# Mutating a minibinder against a DUF3168 protein

The target is a DUF3168 domain-containing protein from unclassified Planctomycetota.

Target sequence: MNLEQVIHQRWAASETLNALLPAEHVKTGRSFGDPLPYATLTRLKNRTVFRTNAGDALDEVTLRVNVWHDDYDAGRAITEQVKAAFDRSDFALSGGDRVVQMRRTDDSASQHDDGTWQFTIEFLLEIHLPSGT

Starting binder: GKKEIKKFKKVVKKYVRKALDLVENGKATKKDYKKLLKEFQKELKKFPKLGKEIMDSDDNSDSKRDLRQLLLFTMVLLSSHSGDKNAKLLFN

Here is the predicted structure of the unmutated complex.
Amino acid sequence: MNLEQVIHQRWAASETLNALLPAEHVKTGRSFGDPLPYATLTRLKNRTVFRTNAGDALDEVTLRVNVWHDDYDAGRAITEQVKAAFDRSDFALSGGDRVVQMRRTDDSASQHDDGTWQFTIEFLLEIHLPSGT
Amino acid sequence: GKKEIKKFKKVVKKYVRKALDLVENGKATKKDYKKLLKEFQKELKKFPKLGKEIMDSDDNSDSKRDLRQLLLFTMVLLSSHSGDKNAKLLFN
């Protein structure tokens, strides 16, 4: 399963989103000292919800996207394009795995003491892992 | 209403059970899965508003989330084993 890689590829393929914040500035996990603007992808939870005796599984993944920006309106525009690119989407992963639904569950913004805006979007992903046989 | 939700849950539970029976059978063919997929899609069309609400709602209450997961799982089992990997839930 290569979820973050495929999300990165889909970010790069989303013309409007990529123009506002190129995929090169999207990092997996925590980032320190990156020039603004940038975004981070973090898996908060991953659990198997269903499993068959044949080996099919449905996994539930919570993915957090943070967008960091010093300008509110520009950060908001990026955030709206993140939602447009990923909300209610489905897409293939490696090995026959598939995100069968990616849906936004939270959307917030906060400003840090140094003036930096943090926009947080959380997605719930339902991922089918097909039987290996 | 509550009556429609109960009927919808019954349909979803019926078809997840049928899909699991095919998976565990070991002799089920792609044609068997395609037939069951078409039956499931036909039944889901009887609930166009409720089906769309369950799949598209921002509400993550446990009961809606569980039902959405059952619906998704049933659909992907049937589409994957039928060879129709592009099959989608239809609530037109």
């Amino acid at each position: 399963m290569n979820l973050e890689q495929v999300i990165h590829q889909r970010w790069a393929a989303s013309e409007t989103l990529n123009a506002l914040l190129p995929a090169e500035h999207v990092k997996t996990g925590r980032s320190f000292g990156d020039p603004l603007p940038y975004a981070t992808l973090t898996r908060l939870k991953n659990r198997t919800v269903f499993r068959t005796n044949a080996g099919d599984a449905l996994d539930e993944v919570t993915l957090r996207v943070n967008v960091w920006h010093d300008d509110y309106d520009a950060g908001r525009a990026i955030t709206e394009q993140v939602k447009a690119a990923f909300d209610r989407s489905d897409f293939a992963l490696s090995g026959g795995d598939r995100v069968v639904q990616m849906r936004r569950t939270d959307d917030s913004a906060s400003q840090h003491d140094d003036g930096t805006w943090q926009f947080t979007i959380e997605f719930l992903l339902e991922i089918h892992l097909p039987s290996g046989t | 209403g509550k009556k429609e939700i109960k009927k919808f849950k019954k349909v979803v539970k019926k078809y997840v059970r049928k899909a699991l029976d095919l998976v565990e059978n070991g002799k089920a063919t792609k044609k068997d899965y395609k037939k069951l997929l078409k039956e499931f899609q036909k039944e889901l069309k009887k609930f166009p508003k409720l089906g769309k609400e369950i799949m598209d709602s921002d509400d993550n209450s446990d009961s809606k989330r569980d039902l959405r997961q059952l619906l998704l799982f049933t659909m992907v089992l049937l589409s994957s084993h039928s060879g129709d990997k592009n099959a989608k839930l239809l609530f037109n």

However plausible they look, all structures and binding effects here are computed, not measured.

## R68Q, L77V, K88R

Does the R68Q, L77V, K88R variant lose predicted affinity for the target?

Result: Yes, predicted affinity drops, so the starting binder remains the incumbent, the best design so far. Originally, binder Arg68 lies against target Arg103 despite their like charges, Leu77 touches target Thr52 and Asp56, and Lys88 forms a salt bridge with target Asp90. The variant cannot be placed reliably, so the cause is unclear.

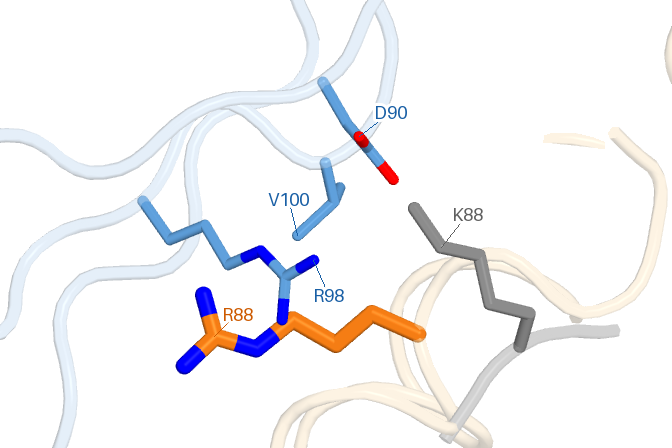
K88R overlaid on the earlier design's pose near target Asp90, Arg98 and Val100, with the old side chain gray, the new orange and target residues blue. These views use one predicted model apiece and draw its polar contacts as dashes; the text follows the consensus of the predictions, so the two can differ.

## L72F, V76H

Do L72F and V76H loosen the binder's modelled hold?

Result: Yes, the modelled hold is reduced, and the incumbent stays. On the binder's fourth helix, Leu72 and Val76 both rest against target Val100. A bulky ring and a polar histidine may suit that hydrophobic spot poorly, though the variant's placement is too uncertain to tell.

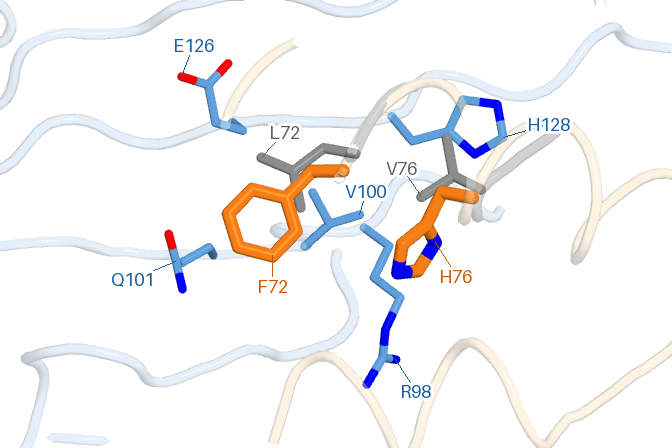
L72F and V76H near target Val100, Gln101, Glu126 and His128.

## L20E, S80H

Do L20E and S80H leave predicted binding better or worse than the incumbent's?

Result: Better, by prediction, and both carry forward. Binder Ser80 only grazes target His128 and Pro130, whereas the larger His80 settles against both. Glu20 gives up most of Leu20's contact with target Thr52, while binder Glu24 gains a hydrogen bond to the backbone of target Asn53. The histidine's reach plausibly helps, but neither mutation is tested alone.

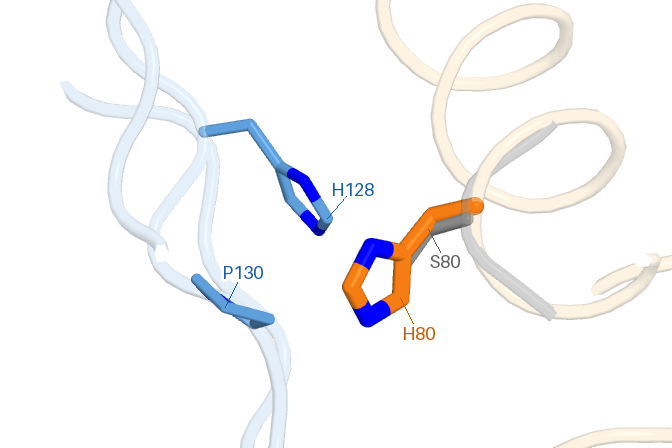
S80H beside target His128 and Pro130.

## M55L, N60D, D66L

Does the M55L, N60D, D66L variant lose computed affinity?

Result: No, it gains computed affinity and becomes the incumbent. Binder Leu55 makes a backbone hydrogen bond to target Gln101, which Met55 only brushes. In the following loop, Asp60 turns a faint contact into a salt bridge with target Arg103. Leu66 replaces an aspartate lacking a steady partner and leans on target Phe50. Both the charge pairing and the hydrophobic contact could contribute.

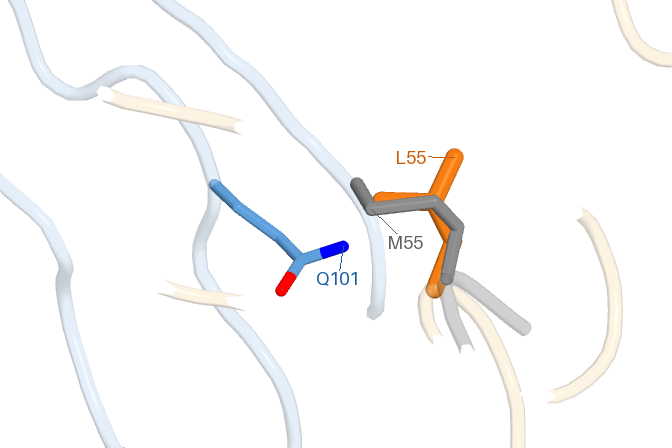
M55L beside target Gln101.

## L66Y, L72F, H81L

Do L66Y, L72F and H81L weaken the predicted hold?

Result: Yes, the predicted hold is greatly reduced, and none is kept. Binder Tyr66 still meets target Phe50, but Phe72 loses leucine's contact with target Glu126. Leu81 has no polar side chain to preserve histidine's hydrogen bond to target Asp56. Binder Glu24 also lets go of target Asn53, so several losses may add up.

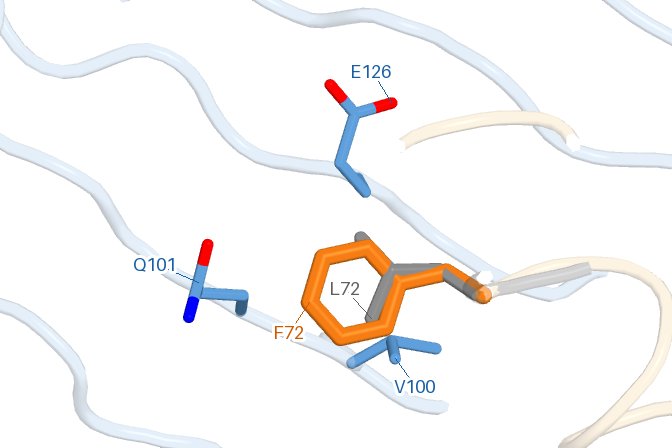
L72F among target Val100, Gln101 and Glu126.

## L66Y, R68E, F73L

Is binding expected to be better or worse with L66Y, R68E and F73L?

Result: Much worse, in the prediction, so the incumbent stands. Its Leu66 touches target Phe50, and its Phe73 spans target Phe50, Thr52, Asp56, Ala57 and Leu58, a patch that leucine probably cannot cover. R68E should in principle relieve repulsion from target Arg103, but no dependable complex emerges to show any such benefit.

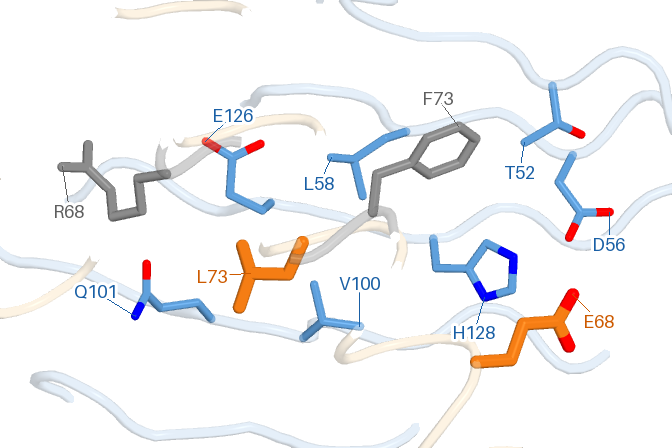
F73L and R68E with target Thr52, Asp56, Leu58 and Gln101.

## L72K, F73L

Does the L72K, F73L variant lose modelled affinity?

Result: Yes, modelled affinity falls sharply, and both are discarded. Binder Leu72 normally nestles against target Val100, Gln101 and Glu126. Lysine brings a charge there just as position 73 loses its ring. This may disrupt the hydrophobic center of the interface, although the variant's contacts cannot be assigned with confidence.

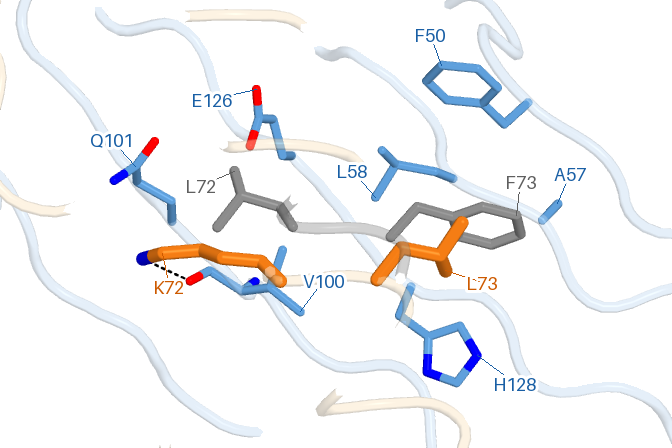
F73L and L72K near target Phe50, Leu58, Val100 and Glu126.

## R65H, L72H, F73I

Do R65H, L72H and F73I reduce how well the binder is predicted to hold on?

Result: Yes, the predicted hold is far weaker, and the incumbent remains. Binder His65 trades arginine's like-charge encounter with target Arg47 for a hydrogen bond to target Glu60, and His72 keeps leucine's neighbors. Ile73, however, reaches only target Phe50 and Leu58, and binder Gln69 loses its hydrogen bond to target Glu126. Reduced coverage and a more polar position 72 may outweigh the gains.

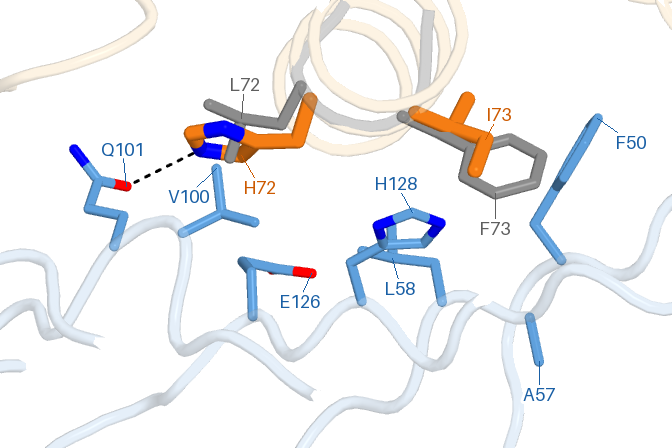
F73I and L72H near target Phe50, Leu58, Val100 and Glu126.

## D58F, F73I, K88H

Do D58F, F73I and K88H make computed binding better or worse?

Result: Far worse, as computed, and none carries forward. The mutations remove the charges behind binder Asp58's salt bridges to target Arg88 and Arg104 and Lys88's to target Asp90, along with the broad Phe73 ring. With no trustworthy placement for the variant, the effects cannot be separated.

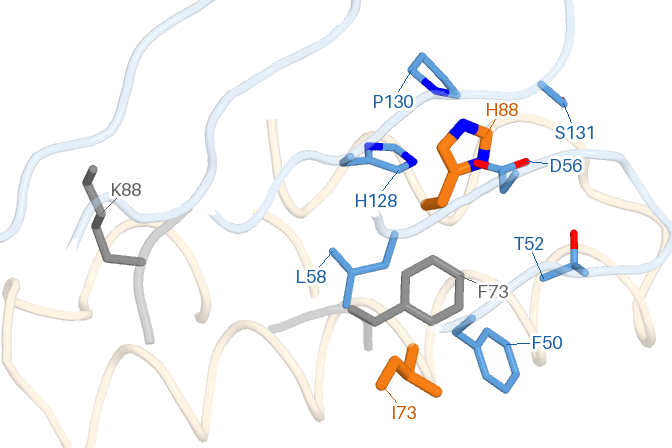
F73I and K88H with target Phe50, Thr52, Leu58 and His128.

## E24F, Q69S, L72Y

Does the E24F, Q69S, L72Y variant lose predicted affinity?

Result: Yes, much predicted affinity is lost, leaving the incumbent in place. Binder Phe24 touches target Asn53 without glutamate's hydrogen bond. Ser69 keeps the hydrogen bonds to target Glu60 and Glu126 but exchanges target Val49 for Phe50. Tyr72 bonds to target Gln101 while leaving Val100, perhaps a poor trade for leucine's hydrophobic fit.

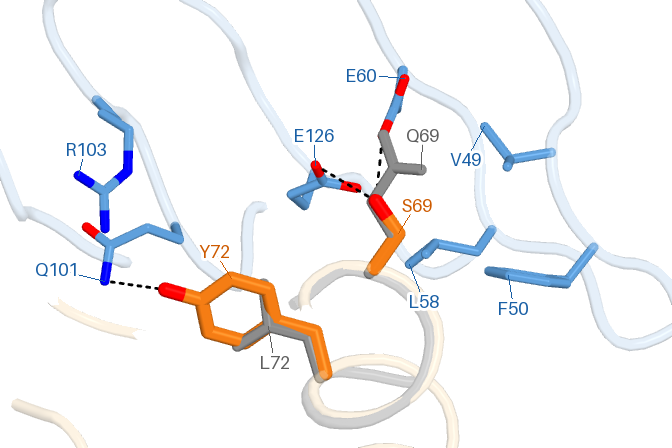
Q69S and L72Y with target Val49, Glu60, Gln101 and Glu126.

## D56Q, R68H

Do D56Q and R68H loosen the modelled grip?

Result: Yes, the modelled grip is much looser, and neither is kept. Binder Gln56 retains the backbone hydrogen bond to target Arg88 but, being neutral, loses the salt bridge. His68 leaves target Arg103 to bond with Gln101, and binder Ser57 loses its backbone bond to that arginine. Engaging these target arginines appears to matter.

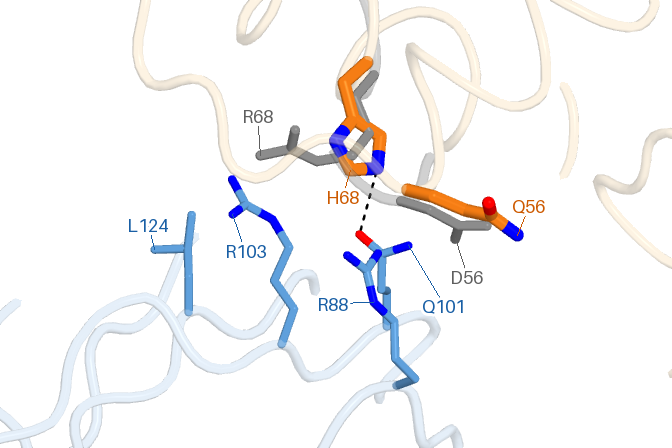
R68H and D56Q near target Arg88, Gln101 and Arg103.

## E24L, H81Y, A87L

Is predicted binding better or worse with E24L, H81Y and A87L?

Result: Better, by prediction, making this the incumbent. Binder Leu24 gives up a hydrogen bond but lies against target Asn53 and Ala54, while binder Glu20 takes over bonding to the Asn53 backbone. Tyr81 keeps the hydrogen bond to target Asp56, presses against it and adds a bond to the backbone of target Ser131. Leu87 reaches target Val100, which alanine does not. Together these gains seem to outweigh binder Lys88's lost salt bridge.

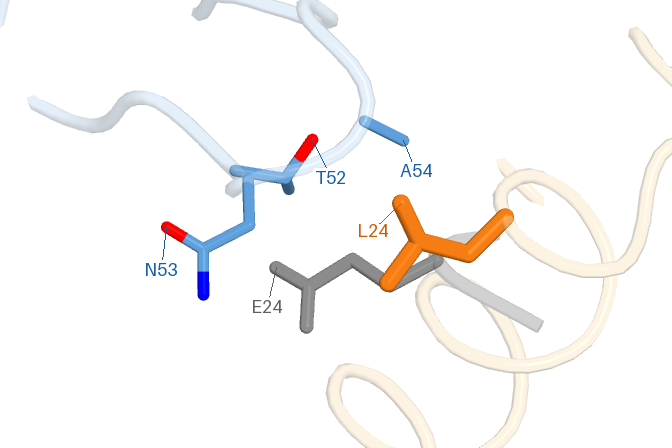
E24L beside target Thr52, Asn53 and Ala54.

## V16Y, E20A, L24E

Does the V16Y, E20A, L24E variant lose computed affinity?

Result: No, computed affinity is roughly preserved, and the incumbent stays. Binder Tyr16 only skims target Arg51 and Thr52. Ala20 drops the hydrogen bond to the backbone of target Asn53, but Glu24 restores it while losing target Ala54. Glutamate at either position on the first helix can apparently supply this bond.

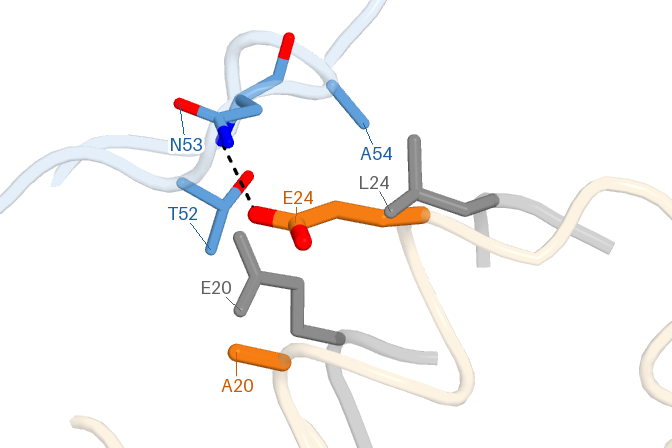
L24E and E20A beside target Thr52, Asn53 and Ala54.

## E20A, V76A

Do E20A and V76A reduce the expected hold?

Result: No, the expected hold is about the same, though neither is adopted. Binder Ala20 still touches target Thr52 despite losing the bond to Asn53. Ala76 keeps valine's contacts with target Val100 and His128, and binder Phe73 now reaches His128 too. Neither larger side chain looks essential.

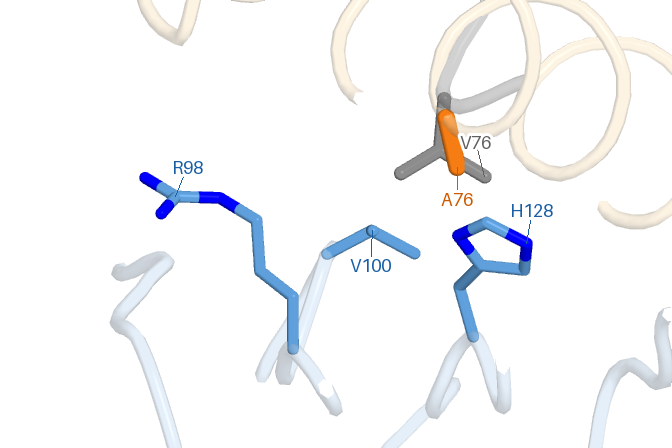
V76A near target Arg98, Val100 and His128.

## S57D, L70F, Y81F

Do S57D, L70F and Y81F leave modelled binding better or worse?

Result: Modelled binding is far worse, and the incumbent stands. Its Ser57 bonds through the backbone to target Arg103, Leu70 meets target Phe50, and Tyr81 bonds to target Asp56 and Ser131. Losing tyrosine's hydroxyl is one plausible cost, but the variant finds no convincing position, so the other mutations remain suspects.

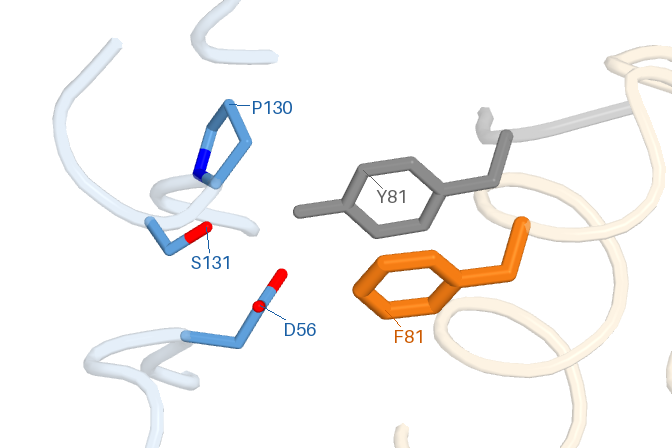
Y81F near target Asp56, Pro130 and Ser131.

## Q69L, L70S, L72R

Does the Q69L, L70S, L72R variant lose predicted affinity?

Result: Yes, the predicted loss is large, and none is kept. Binder Leu69 cannot make glutamine's hydrogen bonds to target Glu60 and Glu126, and Ser70 offers target Phe50 less hydrophobic surface. Arg72 adds a salt bridge to target Glu126 and a hydrogen bond to Gln101, yet these do not rescue the design.

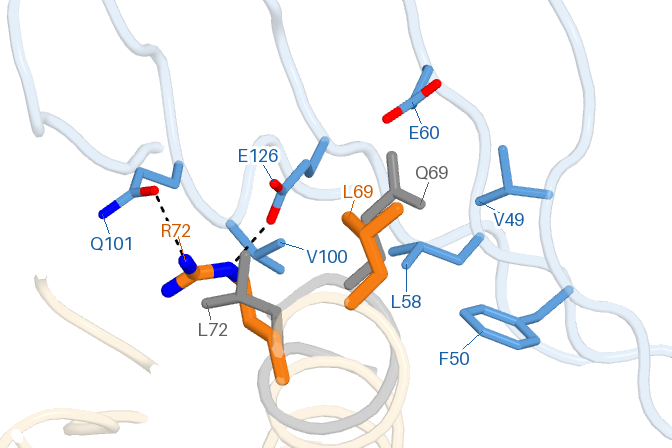
Q69L and L72R with target Glu60, Val100, Gln101 and Glu126.

## What this target wants

The best design is the one that adds E24L, H81Y and A87L to L20E, S80H, M55L, N60D and D66L. It is predicted to bind far better than the starting binder, with a confidently modelled interface.

Final binder: GKKEIKKFKKVVKKYVRKAEDLVLNGKATKKDYKKLLKEFQKELKKFPKLGKEILDSDDDSDSKRLLRQLLLFTMVLLSHYSGDKNLKLLFN

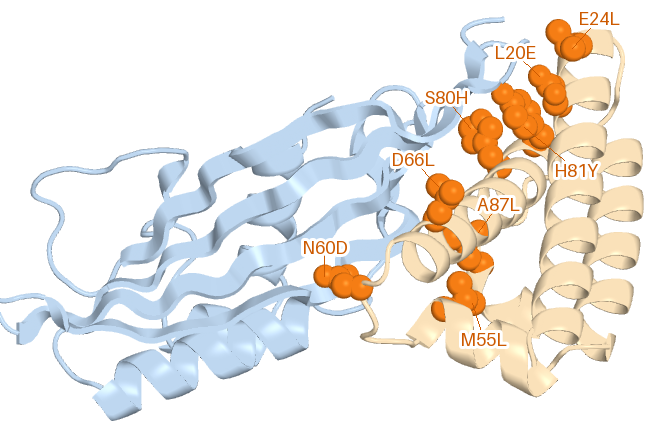
The final complex, with the target pale blue, the binder pale orange and side chains that differ from the start as orange spheres.

The predictions favor a hydrophobic center on the binder's fourth helix: Leu72 against target Val100, aromatic Phe73 across target Phe50 and Leu58, and Leu66 and Leu70 beside that phenylalanine. Every design replacing Leu72 or Phe73 fares worse, although always with other mutations present.

Around this center, they favor matched polar groups: binder Gln69 for target Glu60 and Glu126, binder Asp56 and Asp58 for the basic patch at target Arg88 and Arg103, and a hydrogen-bonding ring at position 81 for target Asp56. The improved designs also extend contact through His80, Leu87 and Leu24, while positions 20 and 76 tolerate alanine.

They argue against rings or charges at binder position 72, smaller side chains at 73, neutralizing the aspartates at 56 and 58, and removing hydrogen-bonding groups from 69 and 81.